How can a small protein cover the oily patches of a surface without burying the charges beside them unpaired? That is the problem posed by this site on ATP synthase subunit delta from Mycoplasma mobile, a mostly helical face where leucines and isoleucines lie among acids, lysines and asparagines.

The target sequence, which may be one domain of the protein: MISQNNKGYALALFEIANEELKLEQYFQEVKKLNEIINENEDLVKLLSSKEIQLEKKLKILENIFTNHFTVNINNFLKLIITNNLFIYIKSILKIFLDIASKKLNISYGKIYSSKKLDEKIISNLEKFYSDKLSKKVEMLNLIDTTLIKGIRIEIENTIHENSIKNNIKELQKSILEKEQ

The starting binder, a 70-residue miniprotein with three helices: MPPSDESLFPSEEDFVRFLKRVVRDEEFFRAERFSMSLSELVEILRDFFGDRYREVLAFLLRLGPGRFRQ

Backbone model:
């Protein structure tokens, strides 16, 4: 149940990033923020404390983070502080990163062949499936001596499945998680 | 703690729409409302962290040294 509120915040930021067509930029900035948050617990203690006036916490955030992050991420953090939810910041950021990484993840595929394939053939297959799936695709060529000729392709969607109750449903529609 | 709780809204979609609107409210989040001097920051850190305030100050300034008023 706590995750339901945290999911709503993560979804809001994710939708903003998508609507701006900047999901990869937001993903990289949130990764950086997550590293900062995990590096020093004093920042979380400071910004989640009820002993410090809300106005002062918002000022600290603005003056520390403005040059690091886009305006919407800064405003998102201010909203979280305003609602006294900064104690949950790690969970909110993790949910965002999980959702965004599924949308942005490179789909991993395997190419089974009886002999090692030329790099150019591998690149062409990566491009073909990248265009077909509208994602970046990386493929690993594996030798399978039971193949007489031809190739077998398995594409694994690296967007990690979350339960529907953790509410990454639209991202779980990626065809690659189920496959082959 | 008074969360902005999804249960206060008819649906998750309405909750998310509300949050998106607040995040995008440029008037509410205008930067000049949130200016702070370095001396004010030091005072807050000393009050909250006591003797550890210098350690915390050093960490915060490593993150964002250039925005504090002189």
């Amino acid at each position: 149940m706590i995750s339901q509120n945290n999911k709503g915040y993560a979804l809001a930021l994710f939708e903003i990033a998508n609507e701006e067509l900047k999901l990869e930029q937001y993903f990289q900035e949130v990764k950086k923020l997550n590293e900062i948050i995990n590096e020093n617990e004093d920042l979380v203690k400071l910004l989640s404390s009820k002993e410090i006036q809300l106005e002062k916490k918002l000022k600290i955030l603005e003056n520390i983070f403005t040059n690091h992050f886009t305006v919407n991420i800064n405003n998102f953090l201010k909203l979280i502080i305003t609602n006294n939810l900064f104690i949950y910041i790690k969970s909110i950021l993790k949910i965002f990163l999980d959702i965004a990484s599924k949308k942005l993840n490179i789909s991993y595929g395997k190419i089974y062949s009886s002999k090692k394939l030329d790099e150019k053939i591998i690149s062409n297959l990566e491009k073909f499936y990248s265009d077909k799936l509208s994602k970046k695709v990386e493929m690993l060529n594996l030798i399978d001596t039971t193949l007489i000729k031809g190739i077998r392709i398995e594409i694994e969607n690296t967007i990690h499945e979350n339960s529907i109750k953790n509410n990454i449903k639209e991202l779980q529609k990626s065809i690659l998680e189920k496959e082959q | 703690m008074p969360p902005s709780d999804e249960s206060l809204f008819p649906s998750e979609e309405d909750f998310v729409r509300f949050l998106k609107r607040v995040v995008r409210d440029e008037e509410f989040f205008r930067a000049e409302r949130f200016s702070m001097s370095l001396s004010e920051l030091v005072e807050i850190l000393r009050d909250f962290f006591g003797d550890r305030y210098r350690e915390v100050l050093a960490f915060l300034l490593r993150l964002g040294p250039g925005r504090f008023r002189q």

All structures and effects on binding here are computed from a model's assessment of the interface, not measured. Each design is compared with the incumbent, the best so far, which at first is the starting binder. Swaps are always in the binder.

Q: What happens with tryptophan in place of Pro3, aspartate in place of Val16 and isoleucine in place of Phe29?

A: The swaps are predicted to destabilize the complex greatly, and the model cannot place the binder reliably. In the incumbent, Val16 of the first helix rests against the target's Gly8, Leu11 and Ala12, a nonpolar patch likely to resist a carboxylate. In the loops, Phe29 lies along target Asn75 and Lys78, while Pro3 only grazes target Asn83. Aspartate is a plausible culprit, but the effects cannot be separated.

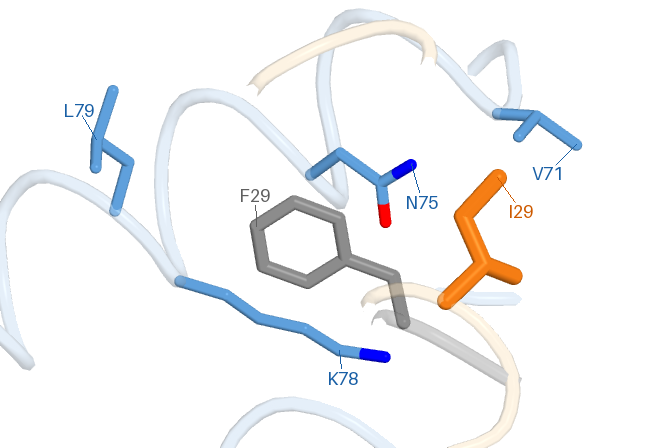
Isoleucine in place of Phe29 near target Asn75, Lys78 and Leu79, with the old side chain gray, the new one orange and target residues blue. Dashes in these pictures mark polar contacts in a single prediction; a bond that most other predictions lack is treated as absent in the text.

Q: How does a design fare with isoleucine in place of Pro3, histidine in place of Lys20 and serine in place of Val23?

A: A large destabilization is predicted. On the first helix, Lys20 forms salt bridges with target Glu15 and Glu19, whereas histidine offers a hydrogen bond to Glu19 and retains contact with target Ile16. Val23 nestles among the target's Ile16, Asn72 and Phe76, with a backbone hydrogen bond to Asn75; serine trades all this for a hydrogen bond to Asn72. Isoleucine at position 3 stays peripheral. Lost charge pairing and lost nonpolar cover probably both matter.

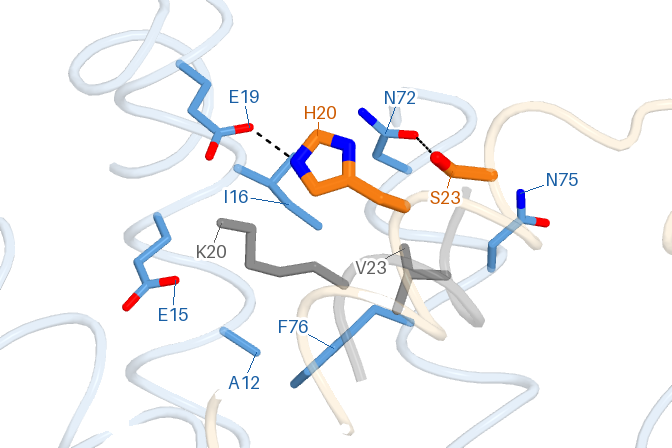
Histidine in place of Lys20 and serine in place of Val23, with target Glu15, Ile16, Glu19, Asn72 and Phe76.

Q: What about tyrosine in place of Leu19, aspartate in place of Val23 and leucine in place of Phe34?

A: This set is predicted to destabilize the complex severely, leaving no trustworthy binding arrangement. Leu19 sits against target Tyr9 and Ala12, where a ring may not fit, and aspartate would bring charge to Val23's largely nonpolar niche. The loop residue Phe34 spans target Leu58, Lys59, Glu62 and Lys78, a reach leucine may lack. Any of these could be responsible.

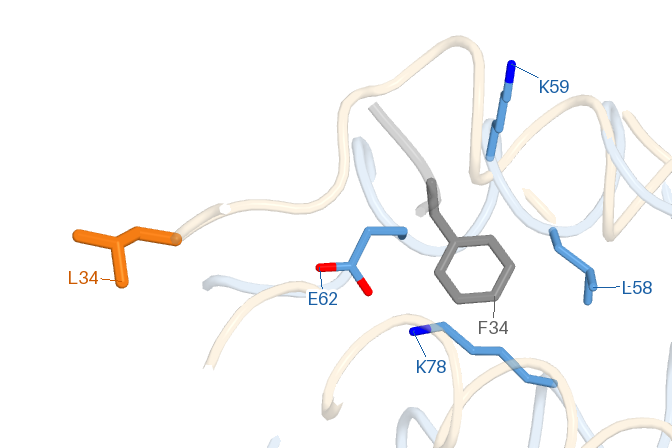
Leucine in place of Phe34, laid onto the earlier design's pose beside target Leu58, Lys59, Glu62 and Lys78.

Q: What follows from asparagine in place of Met36, in the loop before the second helix?

A: The swap is predicted to destabilize the complex. Methionine touches target Lys59 and Ile60; asparagine keeps Lys59 but exchanges Ile60 for Asn63. The binder's Phe34 also loses target Lys78. This lone swap suggests that a short amide is a poor substitute for a flexible, nonpolar chain over Ile60.

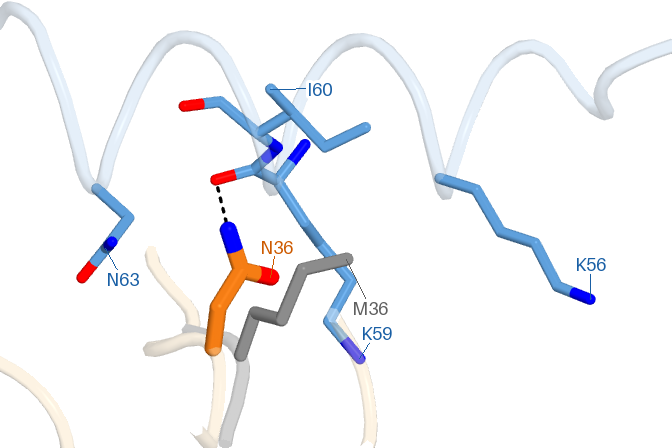
Asparagine in place of Met36, with target Lys59, Ile60 and Asn63.

Q: What does isoleucine in place of Val23 do?

A: Predicted stability is essentially unchanged, so valine stays. Isoleucine meets the same target residues, Ile16, Asn72 and Phe76, and preserves the backbone bond to Asn75. The niche apparently accepts one more carbon without rewarding it.

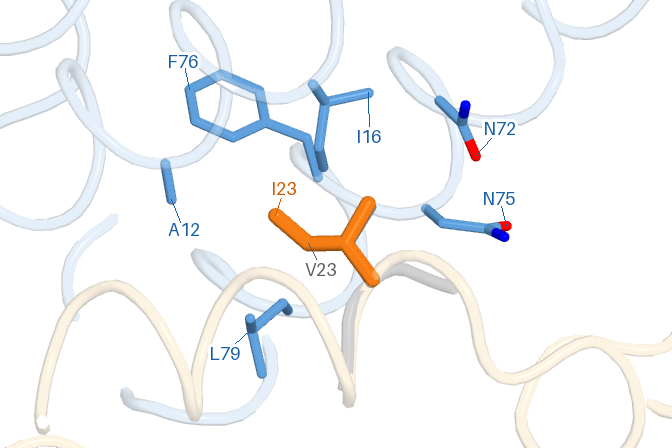
Isoleucine in place of Val23, with target Ile16, Asn72, Asn75 and Phe76.

Q: What is the effect of phenylalanine in place of Glu6, arginine in place of Ser7 and proline in place of Ala31, all in loops?

A: Together they are predicted to stabilize the complex, and this design becomes the incumbent. Glu6 contributes only a backbone hydrogen bond to target Asn5. Phenylalanine keeps it and also lies against the target's Met1, Gln4 and Asn5. Arginine reaches target Met1, where serine has no lasting partner, and proline, like alanine, merely brushes target Glu62. Better cover of the target's N-terminus may explain the gain, as might a loop stiffened by proline, but no single swap can take the credit.

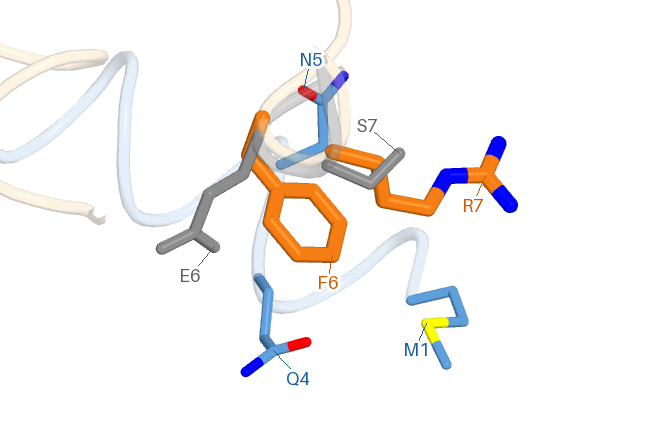
Phenylalanine in place of Glu6 and arginine in place of Ser7, with target Met1, Gln4 and Asn5.

Q: What comes of tyrosine in place of Lys20, glutamine in place of Leu41 and tyrosine in place of Phe68?

A: The combination is predicted to destabilize the complex. Tyr20 lies along target Glu15, Ile16 and Glu19 and hydrogen-bonds to Glu19, but it cannot replace lysine's salt bridges, and the binder's Arg24 loses its own bridge to Glu19. On the second helix, Gln41 leaves target Ile60 to hydrogen-bond with target Asn63. Near the binder's C-terminus, Tyr68 keeps that asparagine but loses target Ile64. The new hydrogen bonds seem not to repay the lost ion pairs and hydrophobic contact.

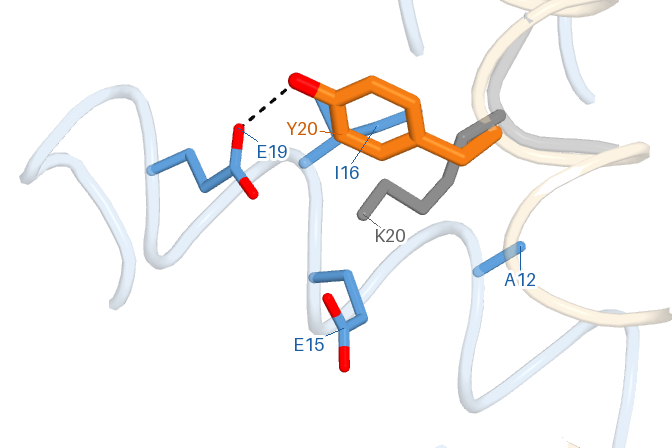
Tyrosine in place of Lys20, with target Ala12, Glu15, Ile16 and Glu19.

Q: And tyrosine in place of Arg24, methionine in place of Leu63 and glutamine in place of Arg67?

A: Destabilization is the predicted result. Tyr24 touches target Ile16 and Asn72 but gives up the salt bridge to Glu19. In the C-terminal loop, Gln67 rests against target Asn63, losing arginine's salt bridge to Glu62 and its hydrogen bonds to Asn63 and Thr66. On the third helix, Met63 reproduces leucine's contacts with target Ile36, Ile64, Phe65 and His68. The missing arginines are the likelier explanation, though neither swap is isolated.

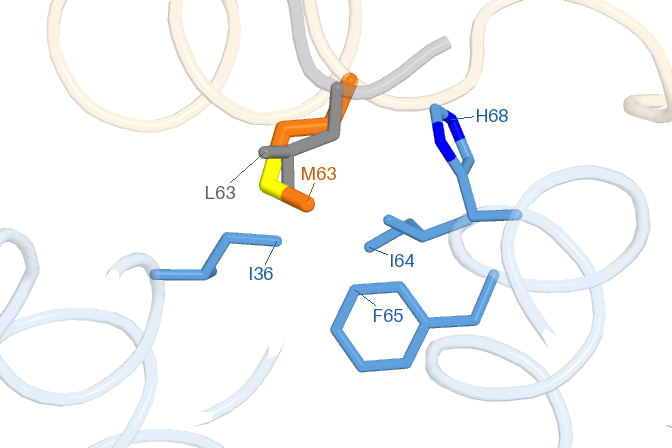
Methionine in place of Leu63, with target Ile36, Ile64, Phe65 and His68.

Q: How does the complex respond to lysine in place of Pro31, methionine in place of Leu63 and methionine in place of Phe68?

A: It is predicted to be strongly destabilized. Met63 again keeps leucine's partners, while Met68 loses target Ile64 and Lys31 finds no steady contact. Nearby, the binder's Phe34 comes away from target Leu58, Glu62 and Lys78. Proline may help shape the loop that presents Phe34, although this design cannot establish that.

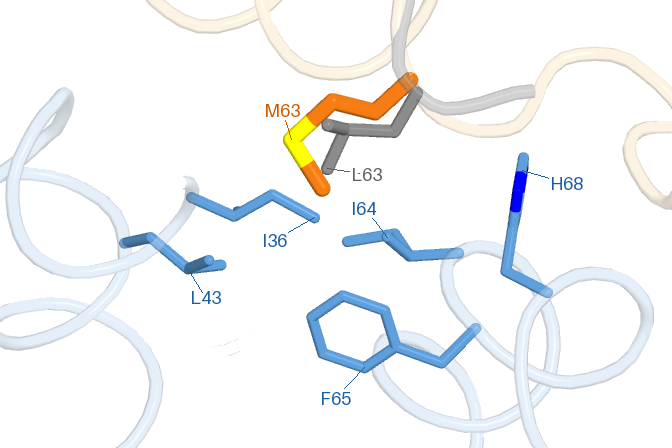
Methionine in place of Leu63, with target Ile36, Leu43, Ile64, Phe65 and His68.

Q: What happens with methionine in place of Phe6?

A: The predicted effect is neutral, and phenylalanine is retained. Methionine keeps target Gln4 and the backbone bond to Asn5, but loses the close fit against Met1 and Asn5. The binder's Arg67 also loses its salt bridge to target Glu62. Neither the ring nor that bridge appears essential.

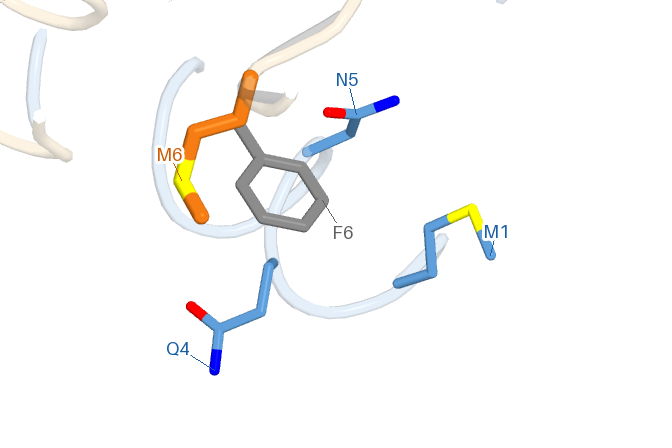
Methionine in place of Phe6, with target Met1, Gln4 and Asn5.

Q: What about glutamine in place of Ser35, in the loop after the first helix?

A: It is predicted to leave stability much as it is, and the incumbent stands. Both side chains only skim target Lys59 and Asn63, so the longer amide seems to find nothing useful to do.

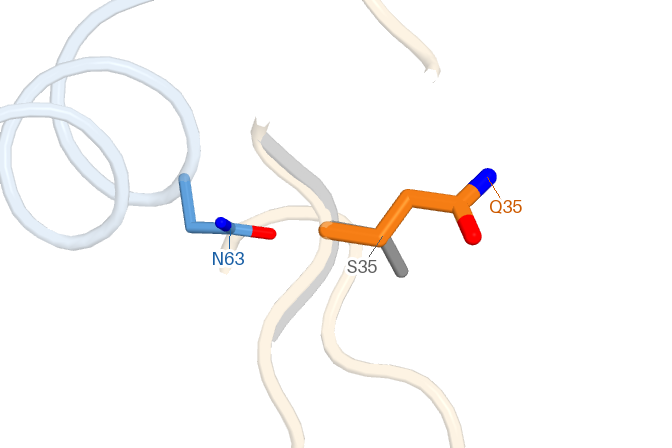
Glutamine in place of Ser35, beside target Asn63.

Q: How does a design fare with glutamate in place of Pro2, tyrosine in place of Leu19 and aspartate in place of Phe29?

A: The swaps are predicted to destabilize the complex sharply, and the binder's position becomes uncertain. Pro2 has only glancing contact with target Leu79 and Asn83. Tyrosine may crowd Leu19's space beside target Tyr9 and Ala12, and aspartate removes the ring lying against target Asn75 and Lys78. Positions 19 and 29 have each been changed in an earlier design that fared similarly, but never alone.

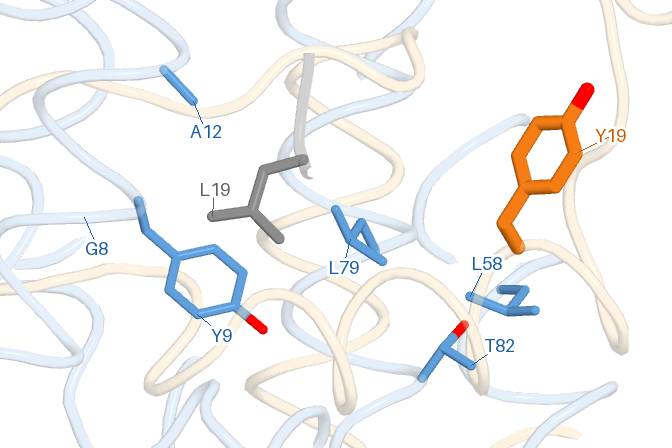
Tyrosine in place of Leu19, laid onto the earlier design's pose with target Gly8, Tyr9, Ala12 and Leu79.

Q: What does glutamate in place of Val22, on the first helix, do?

A: This swap is predicted to stabilize the complex, and the design takes over as incumbent. Both residues touch target Leu79 and no new salt bridge appears, so the contacts do not explain the gain. Glutamate generally suits helices better than valine does, which may contribute.

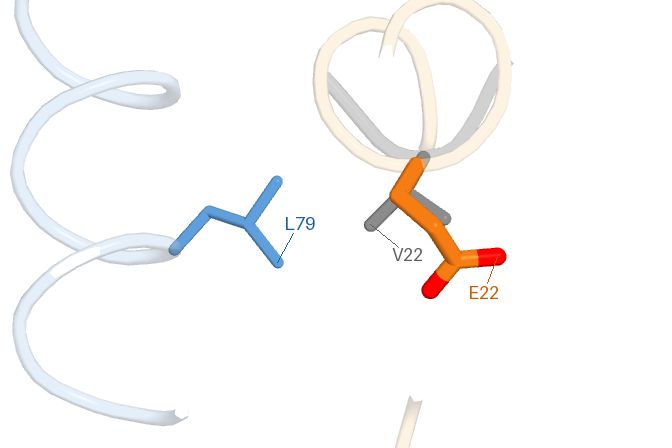
Glutamate in place of Val22, beside target Leu79.

Q: What follows from tryptophan in place of Phe48, on the second helix?

A: The complex is predicted to be destabilized. Tryptophan keeps the target's Leu46, Ser49, Glu51 and Ile52 but loses Lys45. The binder's Ile44 also parts from target Ile52, and its Leu60 from target Ile64. The bigger ring may unsettle the surrounding fit, even though the binder's Glu55 is no longer close to the like-charged target Asp42.

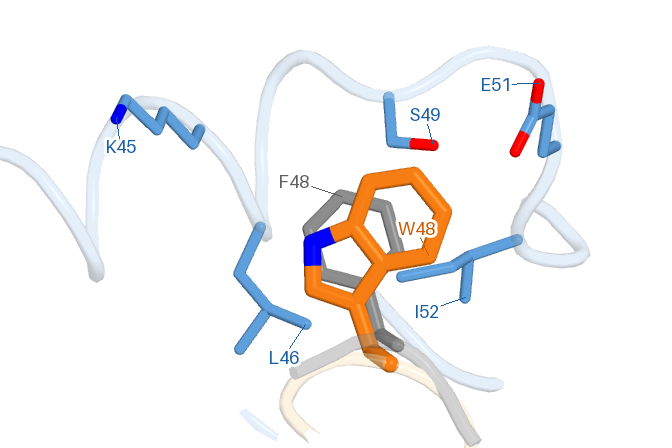
Tryptophan in place of Phe48, with target Lys45, Leu46, Ser49, Glu51 and Ile52.

Q: What does glutamine in place of Ser35 do now that the binder carries Glu22?

A: Again no appreciable change in stability is predicted, so serine remains. Either residue stays at the fringe of target Lys59 and Asn63.

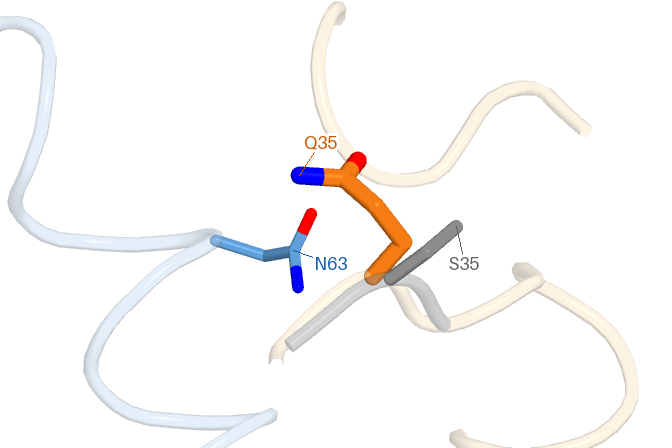
Glutamine in place of Ser35 in the Glu22 binder, beside target Asn63.

The best design overall carries Phe6, Arg7, Glu22 and Pro31. It has a confidently modelled interface and is predicted to form a far more stable complex than the starting binder.

Its sequence: MPPSDFRLFPSEEDFVRFLKREVRDEEFFRPERFSMSLSELVEILRDFFGDRYREVLAFLLRLGPGRFRQ

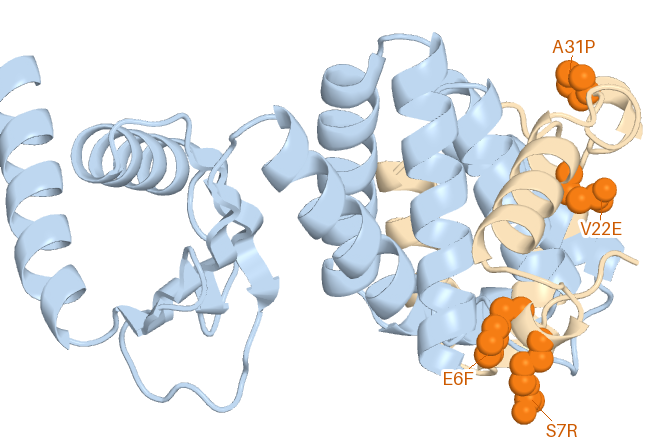
The whole final complex, with the target pale blue, the binder pale orange and side chains that differ from the start as orange spheres.

What, then, does this target want? The predictions favor a broad nonpolar footprint with paired charges at its edge. On the binder's first helix, that means Val16 and Leu19 against the target surface around Gly8 and Ala12, valine or isoleucine at 23 beside target Ile16 and Phe76, and positive side chains at 20 and 24 facing target Glu15 and Glu19. Further along, they favor rings at 29 and 34, and nonpolar side chains at 36, 41, 63 and 68 over the target's Ile60 and Ile64. Single swaps support methionine over asparagine at 36, phenylalanine over tryptophan at 48, and glutamate over valine at 22; most other preferences are inferred from grouped swaps.

The modelled results also favor keeping Phe6, Arg7 and Pro31 as a set, though methionine serves equally at 6, and serine or glutamine will do at 35. They argue against polar or acidic groups on the nonpolar patches, bulkier rings at 19 and 48, and giving up the salt bridges to target Glu15 and Glu19.